# An Antibody on the Acidic Edge of a Thioredoxin-Family Protein

What stands out about this site? A glutamate, which both chains of the starting antibody reach for with an arginine. It has acidic company, and close by lies an exposed phenylalanine, so the surface offers both negative charge and grease.

The target is a thioredoxin family protein from Peptococcus simiae. The binder is an antibody Fv, with heavy chain HC and light chain LC. Every structure and outcome here is a prediction model's opinion of the interface, not a laboratory measurement.

Target sequence: METVAFSEDYLEGTVLLFFAGEDCGLCNGMRMKTERVLADRDLRLMEVDLAAVPQLRGTFGVFSFPTLLLLQDGRELVRTAGFFDFGPLEKTLDALGL

Starting binder: VH: EVKLVESGGGLVKPGGSLKLSCAASGFTSDNSAYSWIRQTPEKRLEWVATIILIWNLTYYPDSVKGRFTISKDNARNTLYLQMSSLRSGDTALYYCTRRIYTGELKVVWGQGTTVTVSS VL: DVLMTQTPLSLPVSLGDQASISCRSSQSLLHSMGYNNLEWYLQKPGQSPKLLIYKASNRASGVPDRFSGSGSGTDFTLKISRVEAEDLGVYYCFQRKFPPLTFGSGTKLEIK

Folding the sequences together gives this model.
Amino acid sequence: METVAFSEDYLEGTVLLFFAGEDCGLCNGMRMKTERVLADRDLRLMEVDLAAVPQLRGTFGVFSFPTLLLLQDGRELVRTAGFFDFGPLEKTLDALGL
Amino acid sequence: EVKLVESGGGLVKPGGSLKLSCAASGFTSDNSAYSWIRQTPEKRLEWVATIILIWNLTYYPDSVKGRFTISKDNARNTLYLQMSSLRSGDTALYYCTRRIYTGELKVVWGQGTTVTVSS
Amino acid sequence: DVLMTQTPLSLPVSLGDQASISCRSSQSLLHSMGYNNLEWYLQKPGQSPKLLIYKASNRASGVPDRFSGSGSGTDFTLKISRVEAEDLGVYYCFQRKFPPLTFGSGTKLEIK
Repeated sequence: METVAFSEDYLEGTVLLFFAGEDCGLCNGMRMKTERVLADRDLRLMEVDLAAVPQLRGTFGVFSFPTLLLLQDGRELVRTAGFFDFGPLEKTLDALGL
Repeated sequence: EVKLVESGGGLVKPGGSLKLSCAASGFTSDNSAYSWIRQTPEKRLEWVATIILIWNLTYYPDSVKGRFTISKDNARNTLYLQMSSLRSGDTALYYCTRRIYTGELKVVWGQGTTVTVSS
Repeated sequence: DVLMTQTPLSLPVSLGDQASISCRSSQSLLHSMGYNNLEWYLQKPGQSPKLLIYKASNRASGVPDRFSGSGSGTDFTLKISRVEAEDLGVYYCFQRKFPPLTFGSGTKLEIK
């Protein structure tokens, strides 16, 4: 999962954003599970560089870690936080043909 | 079709201020990124500022951060660059640009407006 | 900052020649999804720059197929298979992966 700081990269197409915080015990486990669950999908998965651009937390309304957020053309479609529920996410990806 | 027209350039003394405008026409969407890019007298191209409209996020290189502010007035469909504490190194032709994603990338540039910073 | 080095700075050609312009970045522009955040622009005399190539190899709409982009990571090439008079001007590469976004210094394509 590549860490990306320049948010213009999130504007084109469908992208899945992962948000982690400092001292987040659950974050490594959810990062690995996300990569495994979505391994067979042709999907752009990025970790947001909140150290470089802390404003993005407020921009996307991320109040807890970890958070996973699906965007399409800059518009939020679905999110999950904490212990991720991949059900709604995978249903949405299936509907998009991804 | 999308067109961009810059205005507001001119001659300014060092330390002065100037506000550039970029009038946009044609269809607009919330997921656009607008930028100011300048061309120096030596013909080097330098990125100056980006605004990402849907998130109202702005980015600047360190050379202009704190001195320049990019903004957009959606009602007037006009992009601005407010410049302050101008230096001779800010002398350039200032272009506004827009990136449009419609299955492929289109990048629109205006004709530019000249800023000259001279004592 | 990512340094973008273009060679040559000046490229004299005859019409109909093949031309090749190199761009090298000081850091890899390759995204984990397999594309490169590298663009090529042409600025004709008296005009604004215009996009030719994006993601290193994708031609923009309306760009003739005699233009091709190649390369990955840190080394990129723009080729023109048969130079026409309308191709004359200054070519710039541009990286968009790492702020500050940076251009190469330009390559002037001109008649011998």

Numbering runs sequentially along each chain, not by an antibody scheme. Residues marked HC or LC are the binder's; unmarked ones are the target's.

How does the starting design hold on? The distinctive glutamate is Glu8, which forms salt bridges with HC Arg99 and LC Arg96. LC Lys97 pairs with Glu2, and LC Lys55 with Glu12. HC Thr50, HC Tyr59, LC Pro99 and LC Leu101 surround Phe6, while HC Trp55 covers a broad patch from Ser7 to Gly74. Each mutant below is compared with the baseline, the best design so far.

## 1. LC His31Tyr

With LC His31Tyr, is binding to the target tightened or loosened? In the baseline, LC His31 sits in CDR-L1 and packs against Glu2.

Tightened, the model predicts, and the change joins the baseline. LC Tyr31 packs on Glu2 and Val4 and hydrogen-bonds to Asp9, as LC Asn37 now does too. A likely reason is that tyrosine pairs a larger aromatic surface with a hydroxyl, useful where grease and acid meet.

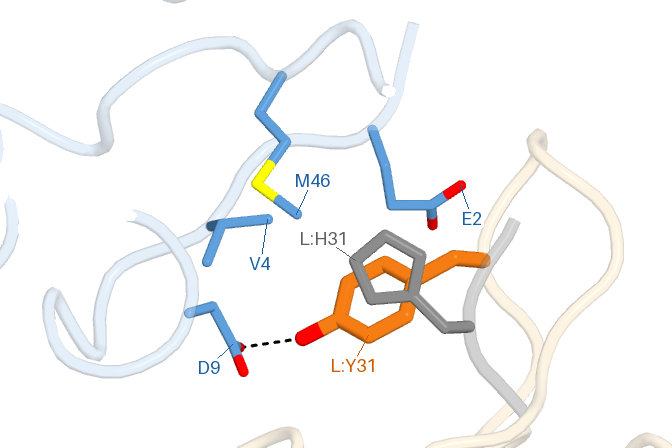
LC His31Tyr, with the old side chain in gray, the new one in orange, and target residues Glu2, Val4, Asp9 and Met46 in blue. Each close-up shows one of several predicted models, with close polar atoms joined by dashes; the text goes by what most predictions agree on, which may be fewer bonds.

## 2. LC Pro99Ser

Does LC Pro99Ser disrupt the binder's association with the target? LC Pro99, in CDR-L3, rests against Phe6.

Yes, association is predicted to weaken, and the baseline stays as it is. LC Ser99 makes no lasting contact with the target. LC Arg96 gains a salt bridge with Asp9, but that does not rescue the mutant. Serine is probably too small and polar to replace proline's greasy contact with Phe6.

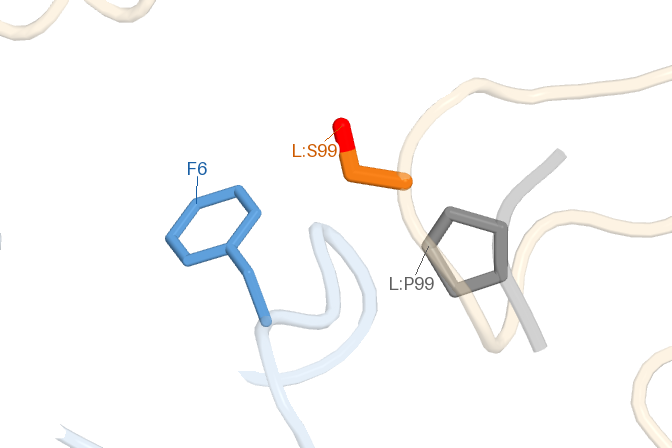
LC Pro99Ser, shown with target residue Phe6.

## 3. HC Ile52His + LC Lys97Tyr

Would HC Ile52His + LC Lys97Tyr be a step backward for this binder? HC Ile52, in CDR-H2, packs on Ser7 and Glu8; LC Lys97, in CDR-L3, forms a salt bridge with Glu2.

Yes, a large one by prediction, and neither change is kept. The model no longer settles on a dependable placement for either new side chain, so there are no new contacts to interpret. Tyrosine cannot supply lysine's positive charge, and histidine is more polar than isoleucine. Either loss could matter, and this mutant cannot separate them.

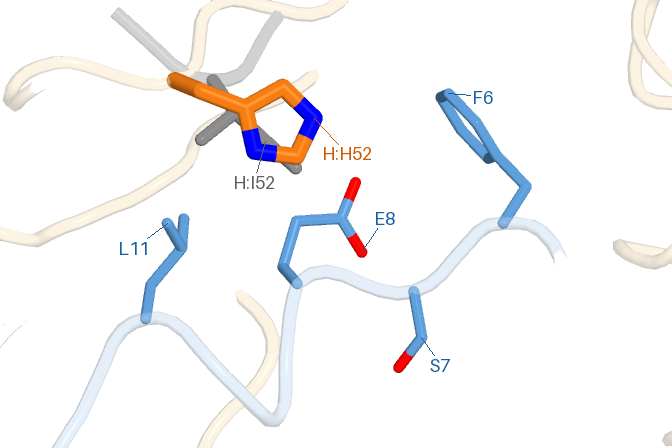
HC Ile52His, shown with target residues Phe6, Ser7, Glu8 and Leu11.

## 4. HC Leu57Gly

Would HC Leu57Gly make the binder better? HC Leu57, in CDR-H2, packs on Leu56 and Thr59.

Probably not; predicted binding is far worse, and the baseline keeps its leucine. The model offers no trustworthy position for HC Gly57 against the target. Glycine has no side chain with which to replace leucine's greasy contact, which is the likely problem.

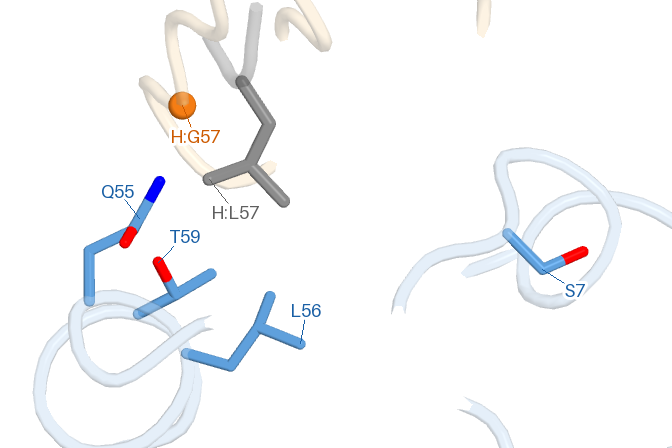
HC Leu57Gly, shown with target residues Ser7, Gln55, Leu56 and Thr59.

## 5. LC Tyr35Trp + LC Asn37Glu

How does the LC Tyr35Trp + LC Asn37Glu mutant stack up against the baseline on binding? Both positions are in CDR-L1. LC Tyr35 packs on Arg44 and hydrogen-bonds to it, while LC Asn37 hydrogen-bonds to Asp9.

Behind it, according to the prediction, so both changes are dropped. LC Trp35 packs on Arg44 and Met46, but LC Glu37 places a negative charge near the negative Asp9. Neighboring LC Met33 also loses its contacts with Leu43 and Arg44. Repulsion between the two acids is a plausible cause, though the paired changes leave their shares unresolved.

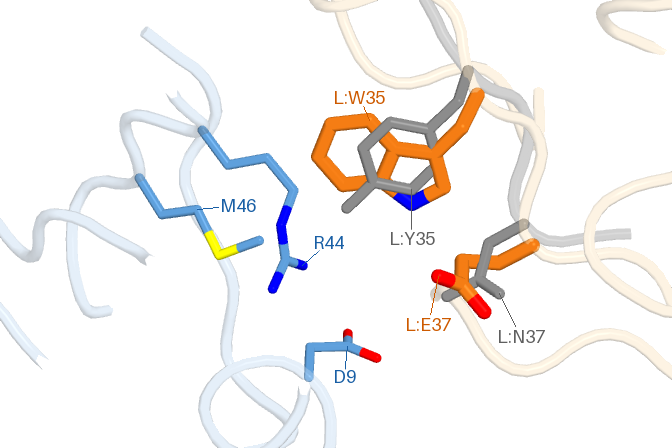
LC Tyr35Trp + LC Asn37Glu, shown with target residues Asp9, Arg44 and Met46.

## 6. LC Ser32Ala + LC Met33Trp

With LC Ser32Ala + LC Met33Trp, does the binder hold the target more tightly or more loosely? In CDR-L1, LC Ser32 hydrogen-bonds to Glu2 through its backbone, and LC Met33 packs on Leu43 and Arg44.

Much more tightly, by prediction, and both changes enter the baseline. LC Ala32 keeps the backbone hydrogen bond, which does not depend on serine's side chain. LC Trp33 packs on Arg44 and Met46. Tryptophan's broad aromatic surface may suit this patch, but the gain belongs to the pair until something separates them.

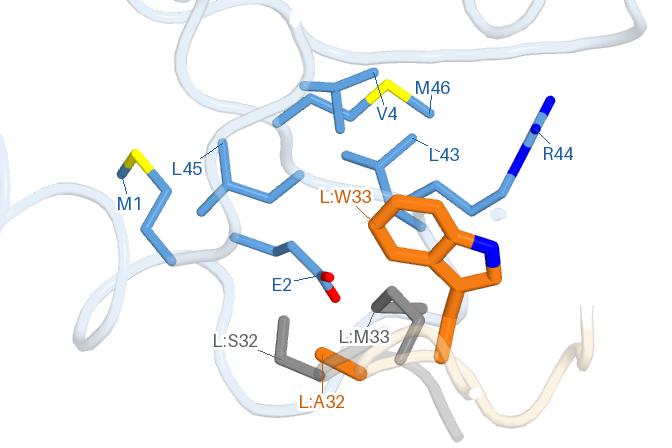
LC Ser32Ala + LC Met33Trp, shown with target residues Met1, Glu2, Val4, Leu43, Arg44, Leu45 and Met46.

## 7. HC Leu53Pro

Does HC Leu53Pro disrupt the binder's association with the target? HC Leu53 belongs to CDR-H2 but has no steady contact with the target.

No, association is predicted to be about the same, and the baseline remains unchanged. HC Pro53 makes no steady contact either. LC Tyr35 picks up packing on Arg44, without a visible benefit. A side chain that does not touch the target probably has little direct say in binding.

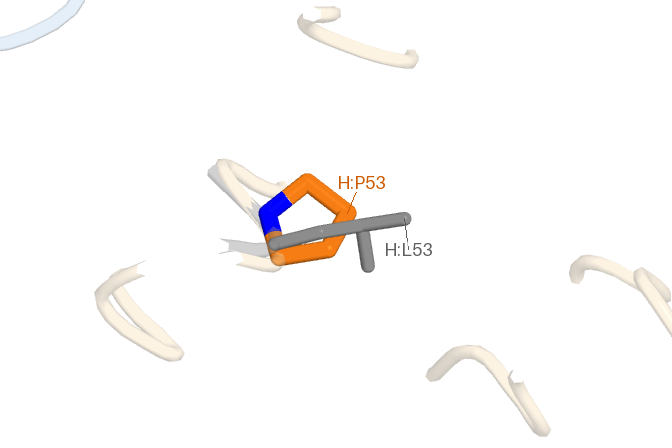
HC Leu53Pro, with no target residue close enough to be drawn.

## 8. HC Ile100Ser

Would HC Ile100Ser be a step backward for this binder? HC Ile100 is in CDR-H3, beside HC Arg99, yet has no steady contact with the target itself.

No, a step forward by prediction, and the change is carried into the baseline. HC Ser100 also lacks a steady target contact, so the contacts do not explain the improvement.

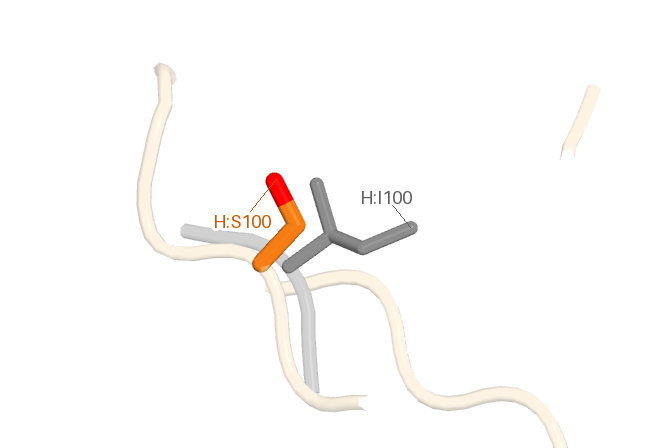
HC Ile100Ser, with no target residue close enough to be drawn.

## 9. HC Arg99Gly

Would HC Arg99Gly make the binder better? HC Arg99, in CDR-H3, forms a salt bridge with Glu8.

Probably not; predicted binding looks worse, and the arginine stays. HC Gly99 has no steady target contact. Nearby HC Tyr101 also loses its hydrogen bond to Glu8 and its packing on Glu8 and Leu11. Removing the positive charge that answers Glu8 is the likeliest reason.

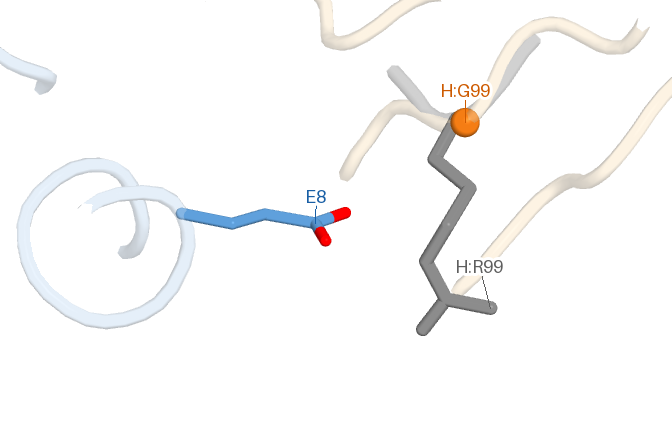
HC Arg99Gly, shown with target residue Glu8.

## 10. HC Tyr59Leu + LC Pro99Met

How does the HC Tyr59Leu + LC Pro99Met mutant compare with the baseline on binding? HC Tyr59, in CDR-H2, packs on Phe6 and Val53 and hydrogen-bonds to Ser7 and to the backbone of Ala5 and Ser7. LC Pro99 packs on Phe6.

Roughly level, the model predicts, so the baseline does not move. HC Leu59 keeps the packing but loses every one of those hydrogen bonds, while LC Met99 still packs on Phe6. Elsewhere, HC Asp30 gains a salt bridge with Arg75. Preserved greasy contact may help explain the result, but opposing effects of the two changes could be hidden.

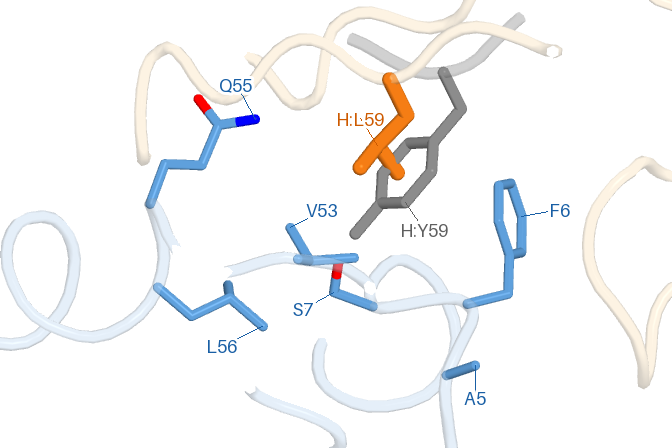
HC Tyr59Leu, shown with target residues Ala5, Phe6, Ser7, Val53, Gln55 and Leu56.

## 11. HC Ile52Leu

With HC Ile52Leu, is binding tightened or loosened? HC Ile52 packs on Ser7, Glu8 and Leu11.

Seemingly neither, by prediction, and isoleucine remains in the baseline. HC Leu52 keeps Ser7 and Glu8 but gives up Leu11. The two side chains are similar in size and greasiness, which probably explains the small effect.

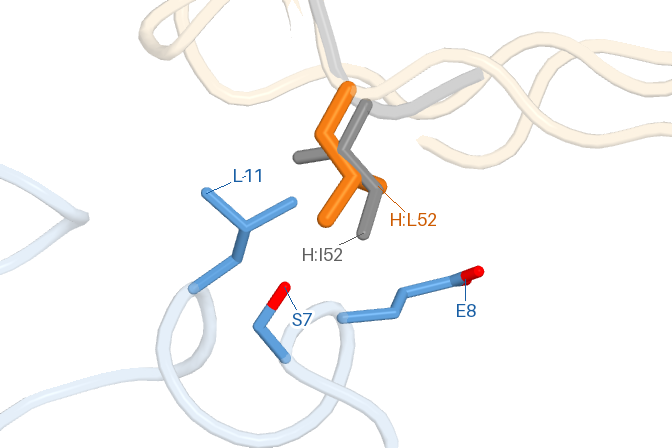
HC Ile52Leu, shown with target residues Ser7, Glu8 and Leu11.

## 12. LC Trp33Gln

Does LC Trp33Gln disrupt the binder's association with the target? LC Trp33 packs on Arg44 and Met46.

Yes, predicted association suffers, and the tryptophan stays. LC Gln33 packs on Arg44 and hydrogen-bonds to the backbone of Leu45, but contact with Met46 is gone. The new hydrogen bond probably does not make up for the lost aromatic surface. Here position 33 changes alone, so the preference for tryptophan over glutamine is clear in the model.

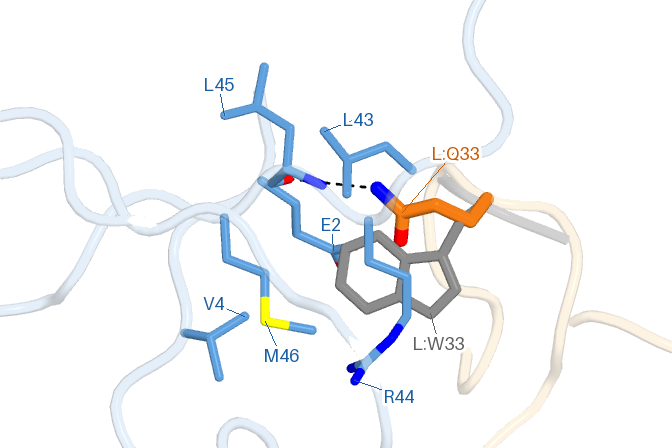
LC Trp33Gln, shown with target residues Glu2, Val4, Leu43, Arg44, Leu45 and Met46.

## 13. LC Tyr31Trp

Would LC Tyr31Trp be a step backward for this binder? LC Tyr31 packs on Glu2 and hydrogen-bonds to Asp9.

No, more like standing still in the prediction, and tyrosine remains in the baseline. LC Trp31 packs on Glu2 and Val4 but loses the hydrogen bond to Asp9. LC Lys97 also loses its salt bridge with Glu2. Added aromatic packing may roughly offset the lost polar contacts.

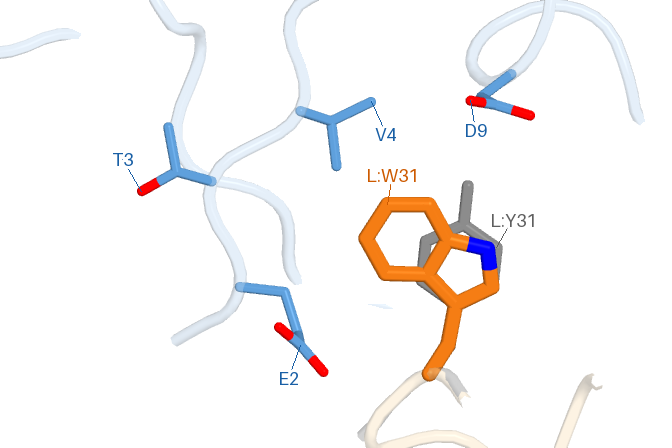
LC Tyr31Trp, shown with target residues Glu2, Thr3, Val4 and Asp9.

## 14. LC Ala32Leu

Would LC Ala32Leu make the binder better? LC Ala32 hydrogen-bonds to Glu2 through its backbone.

Probably not; predicted binding looks unchanged, and alanine stays. LC Leu32 retains that backbone bond and adds packing on Met1 and Glu2. The extra greasy contact seems to be worth little here, perhaps because Glu2 is charged.

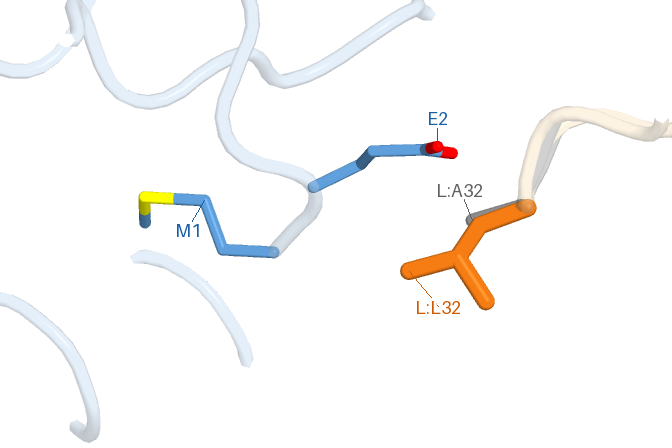
LC Ala32Leu, shown with target residues Met1 and Glu2.

## 15. LC Leu30Arg + LC Trp33Tyr

How does the LC Leu30Arg + LC Trp33Tyr mutant stack up against the baseline on binding? LC Leu30 only grazes Glu2, while LC Trp33 packs on Arg44 and Met46.

Behind it, by prediction, so neither change is adopted. LC Arg30 still only grazes Glu2. LC Tyr33 packs on Leu43, Arg44 and Leu45 and hydrogen-bonds to the backbone of Leu45, but no longer reaches Met46. Tyrosine's smaller aromatic surface may be part of the reason, though LC Arg30 could also contribute.

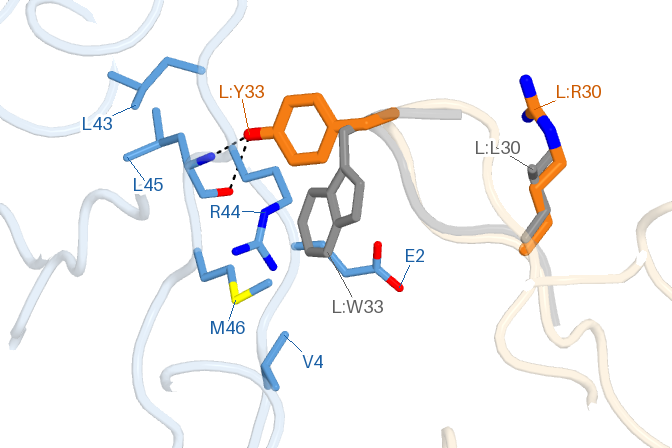
LC Leu30Arg + LC Trp33Tyr, shown with target residues Glu2, Val4, Leu43, Arg44, Leu45 and Met46.

## 16. HC Ser32Asn

With HC Ser32Asn, does the binder's hold tighten or loosen? HC Ser32, in CDR-H1, makes only marginal contact with Leu11.

Seemingly neither, the model predicts, and serine is retained. HC Asn32 touches Leu11 just as lightly. Its neighbor HC Asn31 gains a hydrogen bond to the backbone of Asp73, with no evident benefit. Swapping one small polar residue for another at the margin probably changes little.

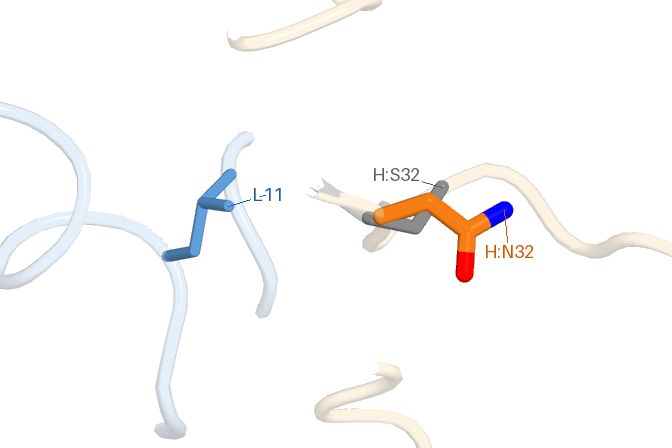
HC Ser32Asn, shown with target residue Leu11.

## Which design comes out best, and what does the target want?

The best design is the baseline carrying LC His31Tyr, LC Ser32Ala + LC Met33Trp, and HC Ile100Ser. Its predicted binding is far better than the starting design's.

Final binder: VH: EVKLVESGGGLVKPGGSLKLSCAASGFTSDNSAYSWIRQTPEKRLEWVATIILIWNLTYYPDSVKGRFTISKDNARNTLYLQMSSLRSGDTALYYCTRRSYTGELKVVWGQGTTVTVSS VL: DVLMTQTPLSLPVSLGDQASISCRSSQSLLYAWGYNNLEWYLQKPGQSPKLLIYKASNRASGVPDRFSGSGSGTDFTLKISRVEAEDLGVYYCFQRKFPPLTFGSGTKLEIK

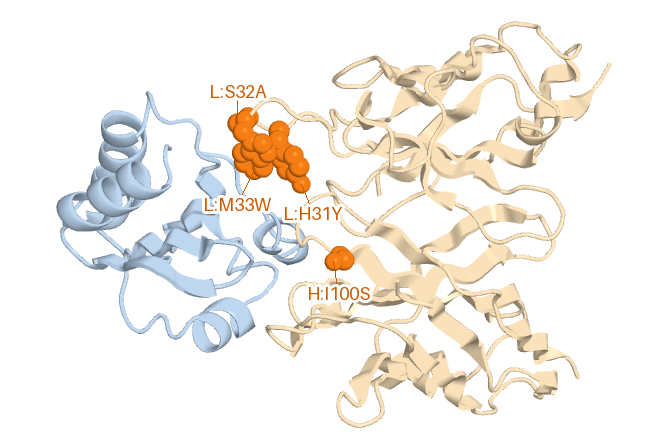
The whole final complex, with the target in pale blue, the binder in pale orange, and side chains that differ from the start as orange spheres.

What do the predictions favor? First, positive charge facing the acids. HC Arg99 serves Glu8, and glycine there is predicted to be worse. LC Arg96, LC Lys97 and LC Lys55 make similar pairings, though none is tested alone. An acid at LC 37, near Asp9, looks unwise, although it was tried only alongside another change.

Second, greasy contact. HC 57 favors leucine over glycine, and HC 52 accepts isoleucine or leucine. LC 99 favors proline over serine beside Phe6; methionine there, and leucine at HC 59, are tolerated when tried together.

Third, aromatic side chains in CDR-L1. LC 31 suits tyrosine or tryptophan. LC 33 favors tryptophan over glutamine, and tyrosine looks weaker in a paired test. At LC 32 the backbone makes the lasting contact, so alanine and leucine serve equally well.

What should be avoided? Mainly, trading charge or greasy surface at these contact positions for glycine or a small polar residue. HC 100 is a reminder of the limits: serine is predicted to help there, and the contacts do not say why.